Designing a minibinder against the copper chaperone PCu(A)C

The target was the copper chaperone PCu(A)C from Cellvibrio.

Target sequence: MRIHWFAGIILLCNSTLVLADLQISDGWVKLAPPGAKANAAYLQFYNPTKQPVVIESINANCCAHLMLHRTRYENDRAIMEHVDQLTIPAQSHVELIPGGLHIMLINAMQPLIVGDTIEMQLHFNNGQQQTIHLPVKADGP

Starting binder sequence: MIIYYADGVGFAREDLQRLYKKLQKAPKEERPRLIKDFMQGMIPASSYSGEDDENPTIDIEEVREVLLDALEEIKKENQ

This is the structural model for those sequences.
Amino acid sequence: MRIHWFAGIILLCNSTLVLADLQISDGWVKLAPPGAKANAAYLQFYNPTKQPVVIESINANCCAHLMLHRTRYENDRAIMEHVDQLTIPAQSHVELIPGGLHIMLINAMQPLIVGDTIEMQLHFNNGQQQTIHLPVKADGP
Amino acid sequence: MIIYYADGVGFAREDLQRLYKKLQKAPKEERPRLIKDFMQGMIPASSYSGEDDENPTIDIEEVREVLLDALEEIKKENQ
Repeated sequence: MRIHWFAGIILLCNSTLVLADLQISDGWVKLAPPGAKANAAYLQFYNPTKQPVVIESINANCCAHLMLHRTRYENDRAIMEHVDQLTIPAQSHVELIPGGLHIMLINAMQPLIVGDTIEMQLHFNNGQQQTIHLPVKADGP
Repeated sequence: MIIYYADGVGFAREDLQRLYKKLQKAPKEERPRLIKDFMQGMIPASSYSGEDDENPTIDIEEVREVLLDALEEIKKENQ
């Protein structure tokens, strides 16, 4: 019995739980007009690790659900496309900017206003997660 | 609260007033970029209508026309 206890501890210590610590910069949630059912968020991810990081879902307590979207342009039309997951390649930047990739925040329980900070949880395909904080702003940086 | 709509994209009057002030301070050659950035920032949130419309589409030229008309209205009010 006592030997099994020590083996359990050793296994936890040998677990390389490398957190997928994406570096976040220029993050913000855009203020939406009254009556809008969604807000868009923008940021830059940097993956300093030697392995790709794959975001497969995002959530936040503010809102019913979050999803990744991309704006694509075709024949003078903007098309909003769902993105199932986002890969941040090793030692690379991925930008979420107006006119491109963004996070949609759907059905906020209270209108998001300037001065709010939105806590989001990024869920990675390896089962790890990372918490980020983005301010609500009328205009970007 | 006044909101201008084009093809499902909404512009709150307060957002347009801030854009107008930014345009007044910007060099003339930067103004098209500032208008484009404003439009692109408003499209995602305004275009979402629900899960039944997973790939909504927006007529960019219609949105631009309404935006420019609304900015002209803001300009006249400030004269």

All structures and effects on binding were computed predictions, not measurements.

The first trial changed the binder with G41Q, S47Y and P56L. G41 grazed target K30, Y42 and P98, S47 grazed target M80, and P56 lay against M80, hydrogen bonding to it backbone to backbone. The variant was predicted to bind better than the starting design, and all three changes were kept. Q41 rested on target W28 and P98 and made a backbone hydrogen bond to target Y42. Y47 only brushed target A36, while L56 preserved the proline's contacts. Filling the space beside the glycine may have helped, although that change was not tested alone.

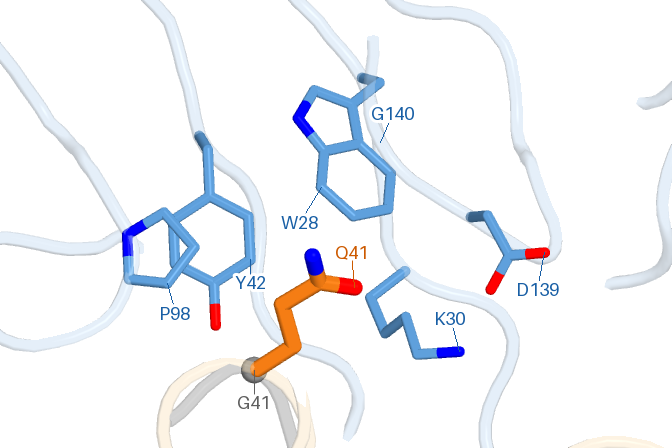
G41Q near target W28, K30, Y42 and P98, with the old side chain gray, the new one orange and target residues blue. The close-ups each come from a single predicted structure, whose polar contacts are dashed; the text counts only contacts that most of the models share.

The second trial combined D53R, N55L and I60K. D53 lay against target M67, and N55 brushed target M80 and E81. I60 nestled among target Y73, D76, R77 and A78, pairing with the D76 backbone. In short, the prediction was much worse binding, and the changes were dropped. No reliable bound arrangement emerged. A charged lysine plausibly suited the nonpolar packing at position 60 poorly.

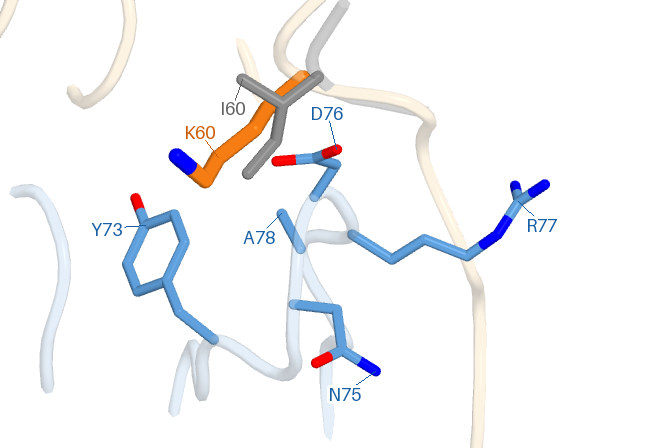
I60K beside target Y73, D76, R77 and A78.

The third trial made M42N, I43Y and D53K. M42 rested on target P33, I43 lightly touched target A78 and M80, and D53 met target M67. The changes seemed to hurt predicted binding and were discarded. Y43 leaned on target A78, but N42 and K53 had no lasting partners, and binder Q41 left target W28. Those losses probably outweighed what the tyrosine added.

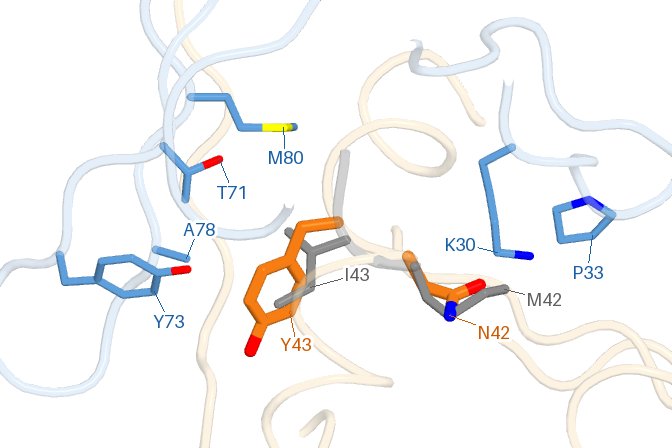
I43Y and M42N with target P33, Y73, A78 and M80.

The fourth trial paired Y48Q with D53E. Y48 lay against target A38 and I106, and D53 against target M67. The variant was about level with the best design so far in predicted binding and was not adopted. Q48 met target A36, while E53 skimmed target M67, H69 and I106. Neither original loop side chain appeared essential.

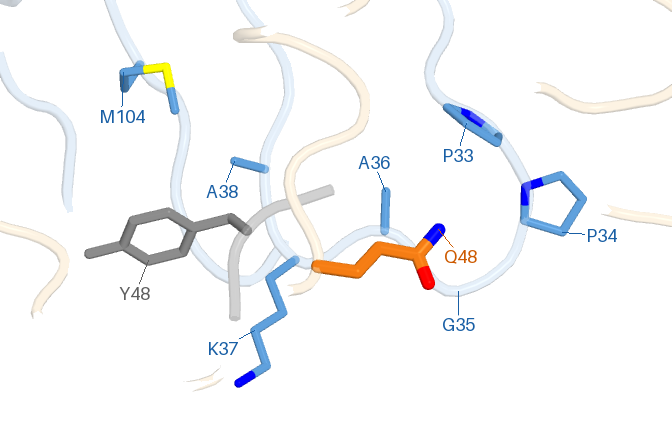
Y48Q near target A36, K37, A38 and M104.

The fifth trial introduced P44F and D59K. P44, in the binder's second helix, sat against target H102, and D59 grazed target D76 and R77. The variant was expected to bind far worse and was set aside. It could not be placed on the target with confidence. A phenyl ring may have been too large for the space occupied by the compact proline, though the charge reversal could also have contributed.

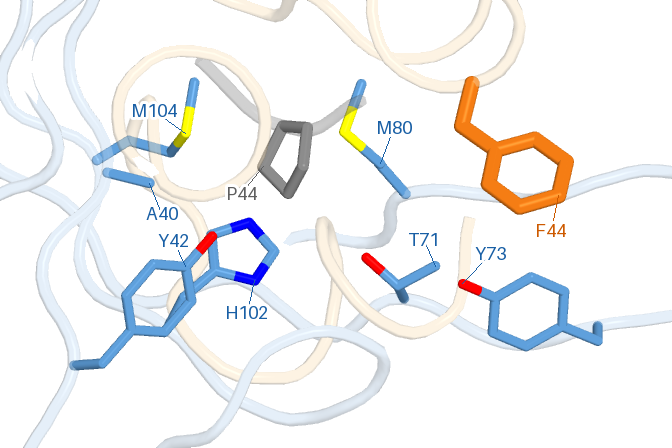
P44F laid onto the earlier design's pose, near target A40, M80, H102 and M104.

The sixth trial made I3S, P44T and D59F. I3 rested on target P34 and P44 on target H102, while D59 brushed target D76 and R77. The computed verdict was much weaker binding, so none was kept. The binding geometry was uncertain. Because threonine is small, bulk at position 44 could not readily explain both this result and the previous one. The proline ring itself may have mattered, but both trials also replaced D59.

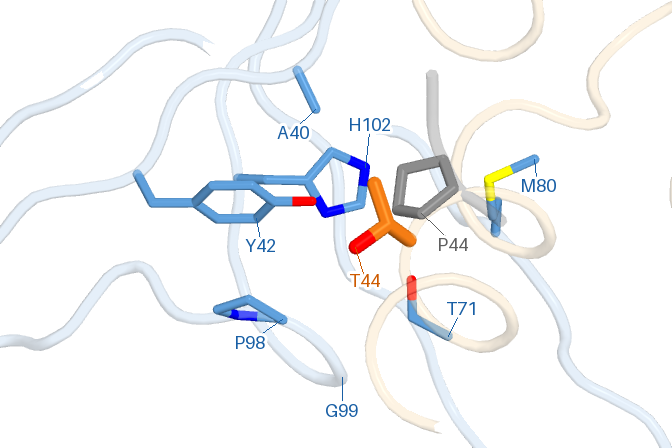
P44T superimposed on the earlier design's pose, with target A40, Y42, M80 and H102.

The seventh trial combined A12L, Q41N and T57A. A12 grazed target P33, Q41 engaged target W28, Y42 and P98, and T57 leaned on target R77. The set appeared to damage predicted binding severely and was rejected. No dependable complex was available to inspect. Asparagine, one carbon shorter than glutamine, may have fallen short of target W28, while alanine offered target R77 less surface.

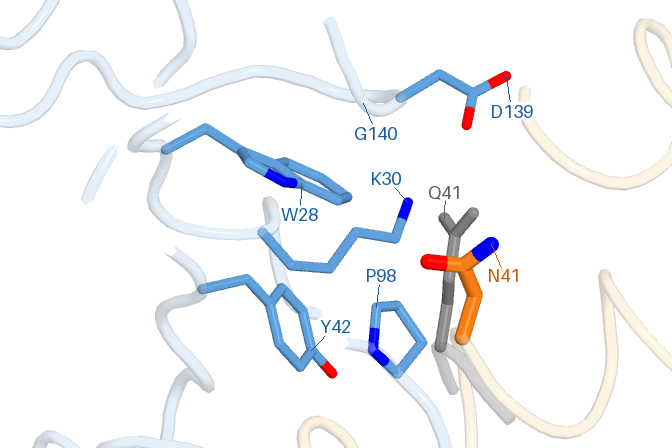
Q41N beside target W28, K30, Y42 and P98.

The eighth trial tested R18I, T57Y and I58Y. R18 formed a salt bridge with target D139 but also lay near the positive target K30. In the binder's third strand, T57 touched target R77 and I58 paired with the backbone of target A78. The variant was a far weaker predicted binder than the best design so far and was dropped. It found no convincing placement. Adjacent tyrosines might have disturbed the strand pairing, and isoleucine could not form the salt bridge.

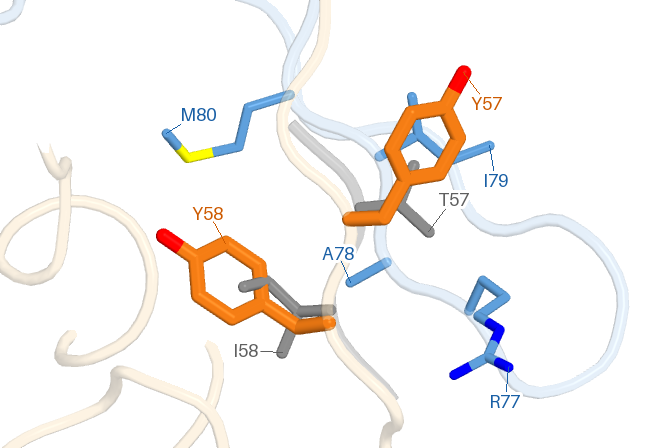
I58Y and T57Y alongside target R77, A78, I79 and M80.

The ninth trial paired G50D with I58E. G50 had no regular target partner, whereas I58 made its backbone hydrogen bond to target A78. The variant was modelled as binding much worse and was not kept. Its position on the target remained unresolved. Branched isoleucine favors strand geometry more than glutamate does, so its side chain may have supported a contact made through the backbone.

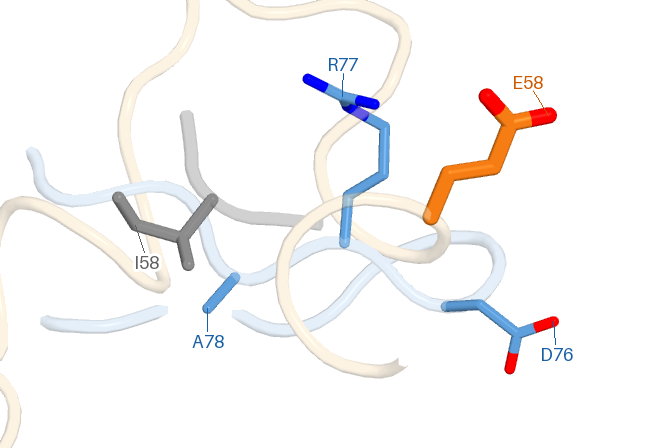
I58E overlaid on the earlier design's pose, beside target D76, R77 and A78.

The tenth trial made A12V, S46E and E54D. A12 brushed target P33, S46 sat against it, and E54 skimmed target M80. In brief, binding was predicted to fall sharply, and the changes were discarded. No trustworthy complex resulted. One possible cause was the long, charged glutamate placed where a small serine had met the target's nonpolar proline.

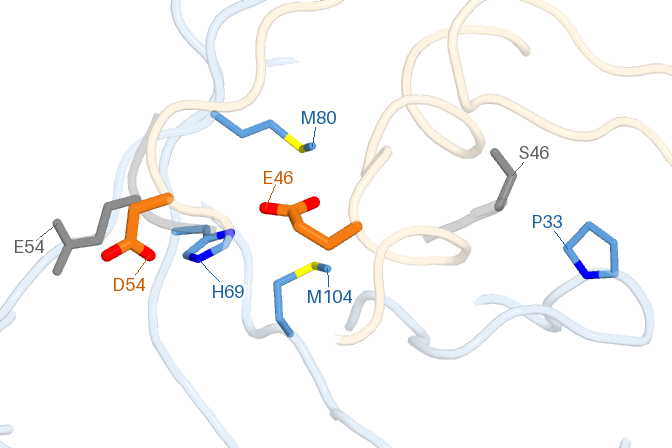
S46E and E54D laid onto the earlier design's pose, with target P33, H69, M80 and M104.

The eleventh trial introduced Q40A and E61S. Q40 lay against target P98 and G99, and E61 pressed against target D76, bringing negative charges together. The pair seemed to help predicted binding and was carried forward. Binder A40 still touched target P98, and S61 hydrogen bonded to target D76 through both backbone and side chain. Binder P44 also reached target M104, and Y47 settled on target H69 and M80. Trading repulsion for hydrogen bonds was a likely benefit, although the smaller residue at position 40 may also have allowed a closer fit.

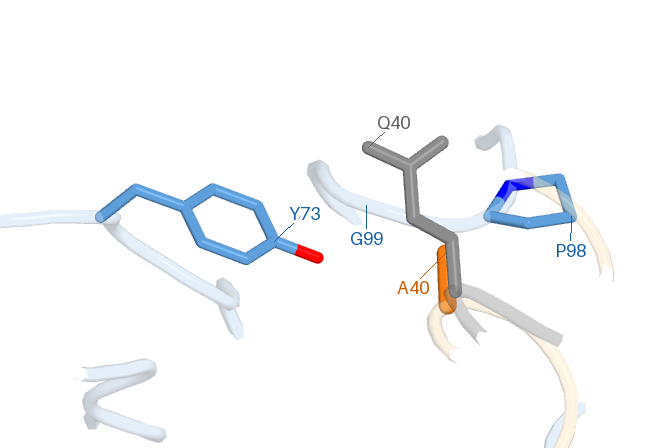
Q40A near target Y73, P98 and G99.

The twelfth trial tested D59K and S61R. D59 sat near the like-charged target D76, to which S61 was hydrogen bonded. The variant was a weaker predicted binder than the best design so far and was set aside. K59 only grazed target D76 and R77, and R61 retained just the backbone hydrogen bond. Neither formed a salt bridge, suggesting that nearby positive charge did not make up for a well-placed serine hydroxyl.

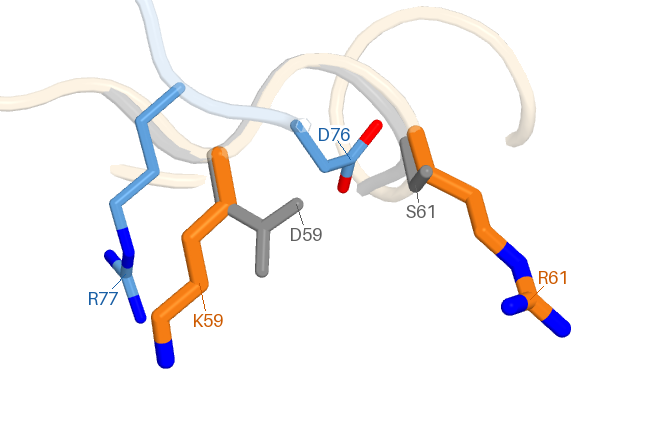
D59K and S61R beside target D76 and R77.

The thirteenth trial combined A45R and N55K. A45 lightly touched target A32, P33 and A36 through A38, while N55 skimmed target I79 through H82. The variant was expected to bind worse and was dropped. R45 lay along target K30 through P33 and hydrogen bonded to the target L31 backbone, but brought its positive charge close to K30. K55 only brushed target M80. Binder D15 lost a salt bridge to target K30, and binder M42 and P44 left target P33 and M104, respectively. The arginine probably disrupted more than it added.

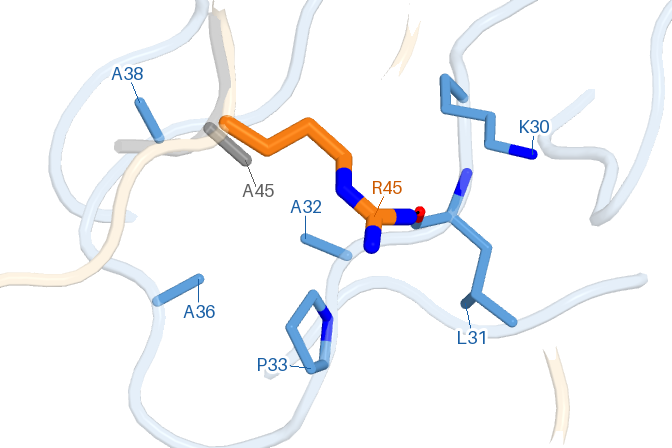
A45R with target K30, L31, A32 and P33.

The fourteenth trial made F11M, G50E and I60L. F11 and G50 had no persistent target contacts, while I60 sat among target Y73, D76, R77 and A78. The computed verdict was better binding, and all three changes were kept. L60 had the same partners as the isoleucine, and M11 and E50 still had none. Binder R64 gained a salt bridge to target D76, but R18 lost its bridge to target D139, and binder Q41 and M42 lost packing with target K30 and P33. These mixed shifts did not clearly explain the gain.

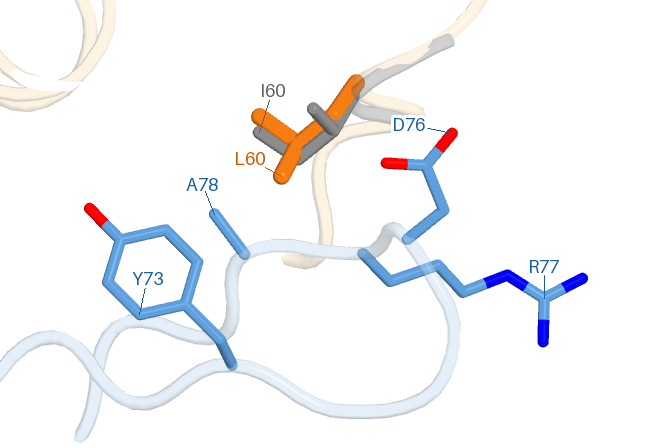
I60L among target Y73, D76, R77 and A78.

The fifteenth trial introduced E54Q, L56Y and I58M. E54 had no lasting target contact, L56 met target M80 through both packing and a backbone hydrogen bond, and I58 paired with target A78. The changes seemed to hurt predicted binding greatly and were rejected. Both backbone bonds survived and Q54 remained free, but Y56 no longer rested on target M80, and binder D59 approached the like-charged target D76. Backbone pairing alone was apparently insufficient, although these modest differences only partly accounted for so large a loss.

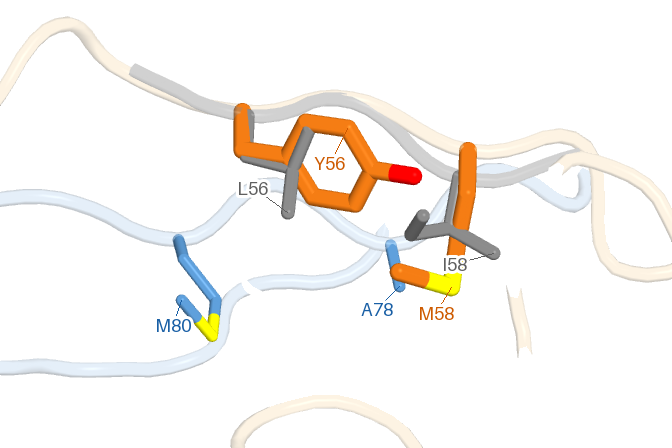
L56Y and I58M beside target A78 and M80.

The sixteenth trial tested I3F, N55F and L60Y. I3 lay against target P33 and P34, N55 brushed target M80 and E81, and L60 occupied the site between target Y73 and A78. The variant was a much weaker predicted binder than the best design so far and was discarded. It had no well-defined bound position. Aromatic rings may have crowded the sites that accommodated aliphatic residues at positions 3 and 60.

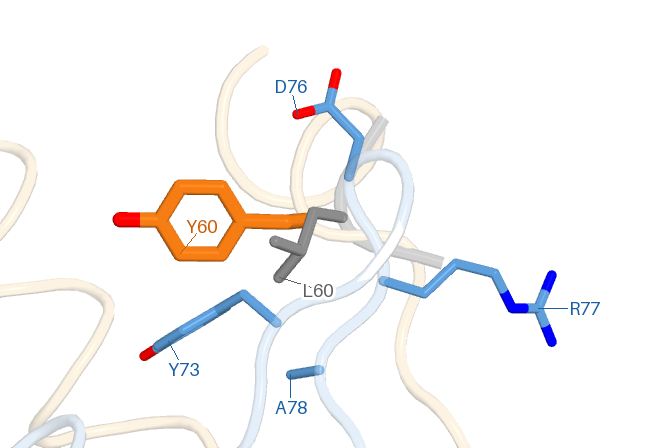
L60Y near target Y73, D76, R77 and A78.

The seventeenth trial combined Q41G, Y47D and S61E. Q41 rested on target W28 and P98, Y47 covered target H69, M80, M104 and I106, and S61 now only grazed target D76. The variant was predicted to bind worse and was not adopted. G41 kept only glancing contacts, D47 had no steady partner, and E61 again put negative charge near target D76. Binder Y48 picked up target M67 and H69, but the lost packing and renewed repulsion probably counted for more.

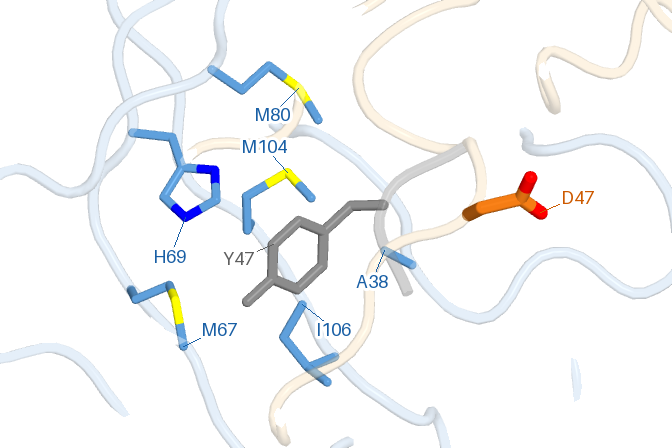
Y47D with target H69, M80, M104 and I106.

The eighteenth trial made I3M, I43T and D59T. I3 touched target P33 and P34, I43 leaned on target M80, and D59 skimmed target D76. In short, weaker binding was predicted, and the changes were dropped. M3 kept only target P33, while T43 and T59 retained their predecessors' partners. Binder S61 regained hydrogen bonds to target D76, but R64 lost its salt bridge there, and Y47 left target H69 and M80. The changes may have shifted the binder enough to loosen contacts elsewhere.

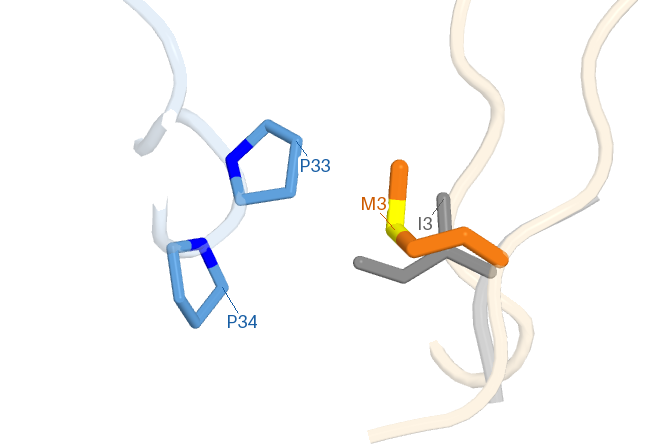
I3M beside target P33 and P34.

The best design overall came from the fourteenth trial and carried F11M, Q40A, G41Q, S47Y, G50E, P56L, I60L and E61S. It was predicted to bind far better than the starting design, with a confidently modelled interface.

Final binder sequence: MIIYYADGVGMAREDLQRLYKKLQKAPKEERPRLIKDFMAQMIPASYYSEEDDENLTIDLSEVREVLLDALEEIKKENQ

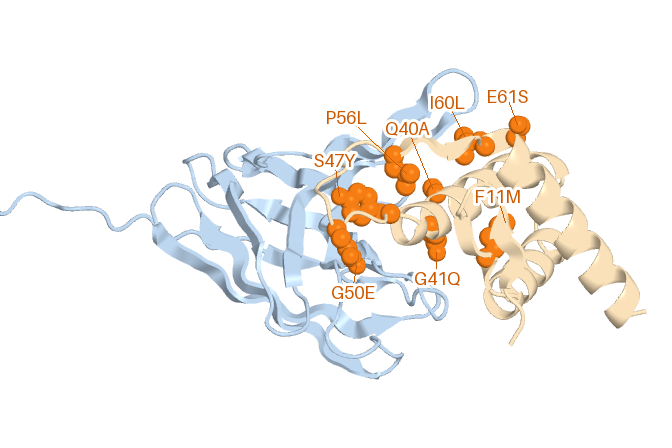
The final complex, with the target pale blue, the binder pale orange and the side chains that differ from the start as orange spheres.

The predictions favored a binder that paired a strand with the target and packed closely around it. Binder positions 56, 58 and 60 made backbone hydrogen bonds to target M80, A78 and D76, and did best with aliphatic side chains: leucine, isoleucine and leucine. Binder I43, the compact P44 and the aromatic Y47 together covered target M80 and the neighboring H69, H102, M104 and I106. A small residue at position 40 and glutamine at 41 suited the surface around target P98 and W28, while binder I3 covered target P33 and P34. Salt bridges joined binder D15, K22 and R64 to target K30, D139 and D76, respectively, and a small, neutral serine was preferred at position 61.

The predictions disfavored variants with negative charge at binder position 61 or positive charge at 45, each beside a like charge on the target. They also disfavored those with charged residues at 46, 47, 58 or 60, aromatic rings at 3 or along the pairing strand, or a replacement for P44. Because every trial combined changes, these preferences for individual positions remained inferences.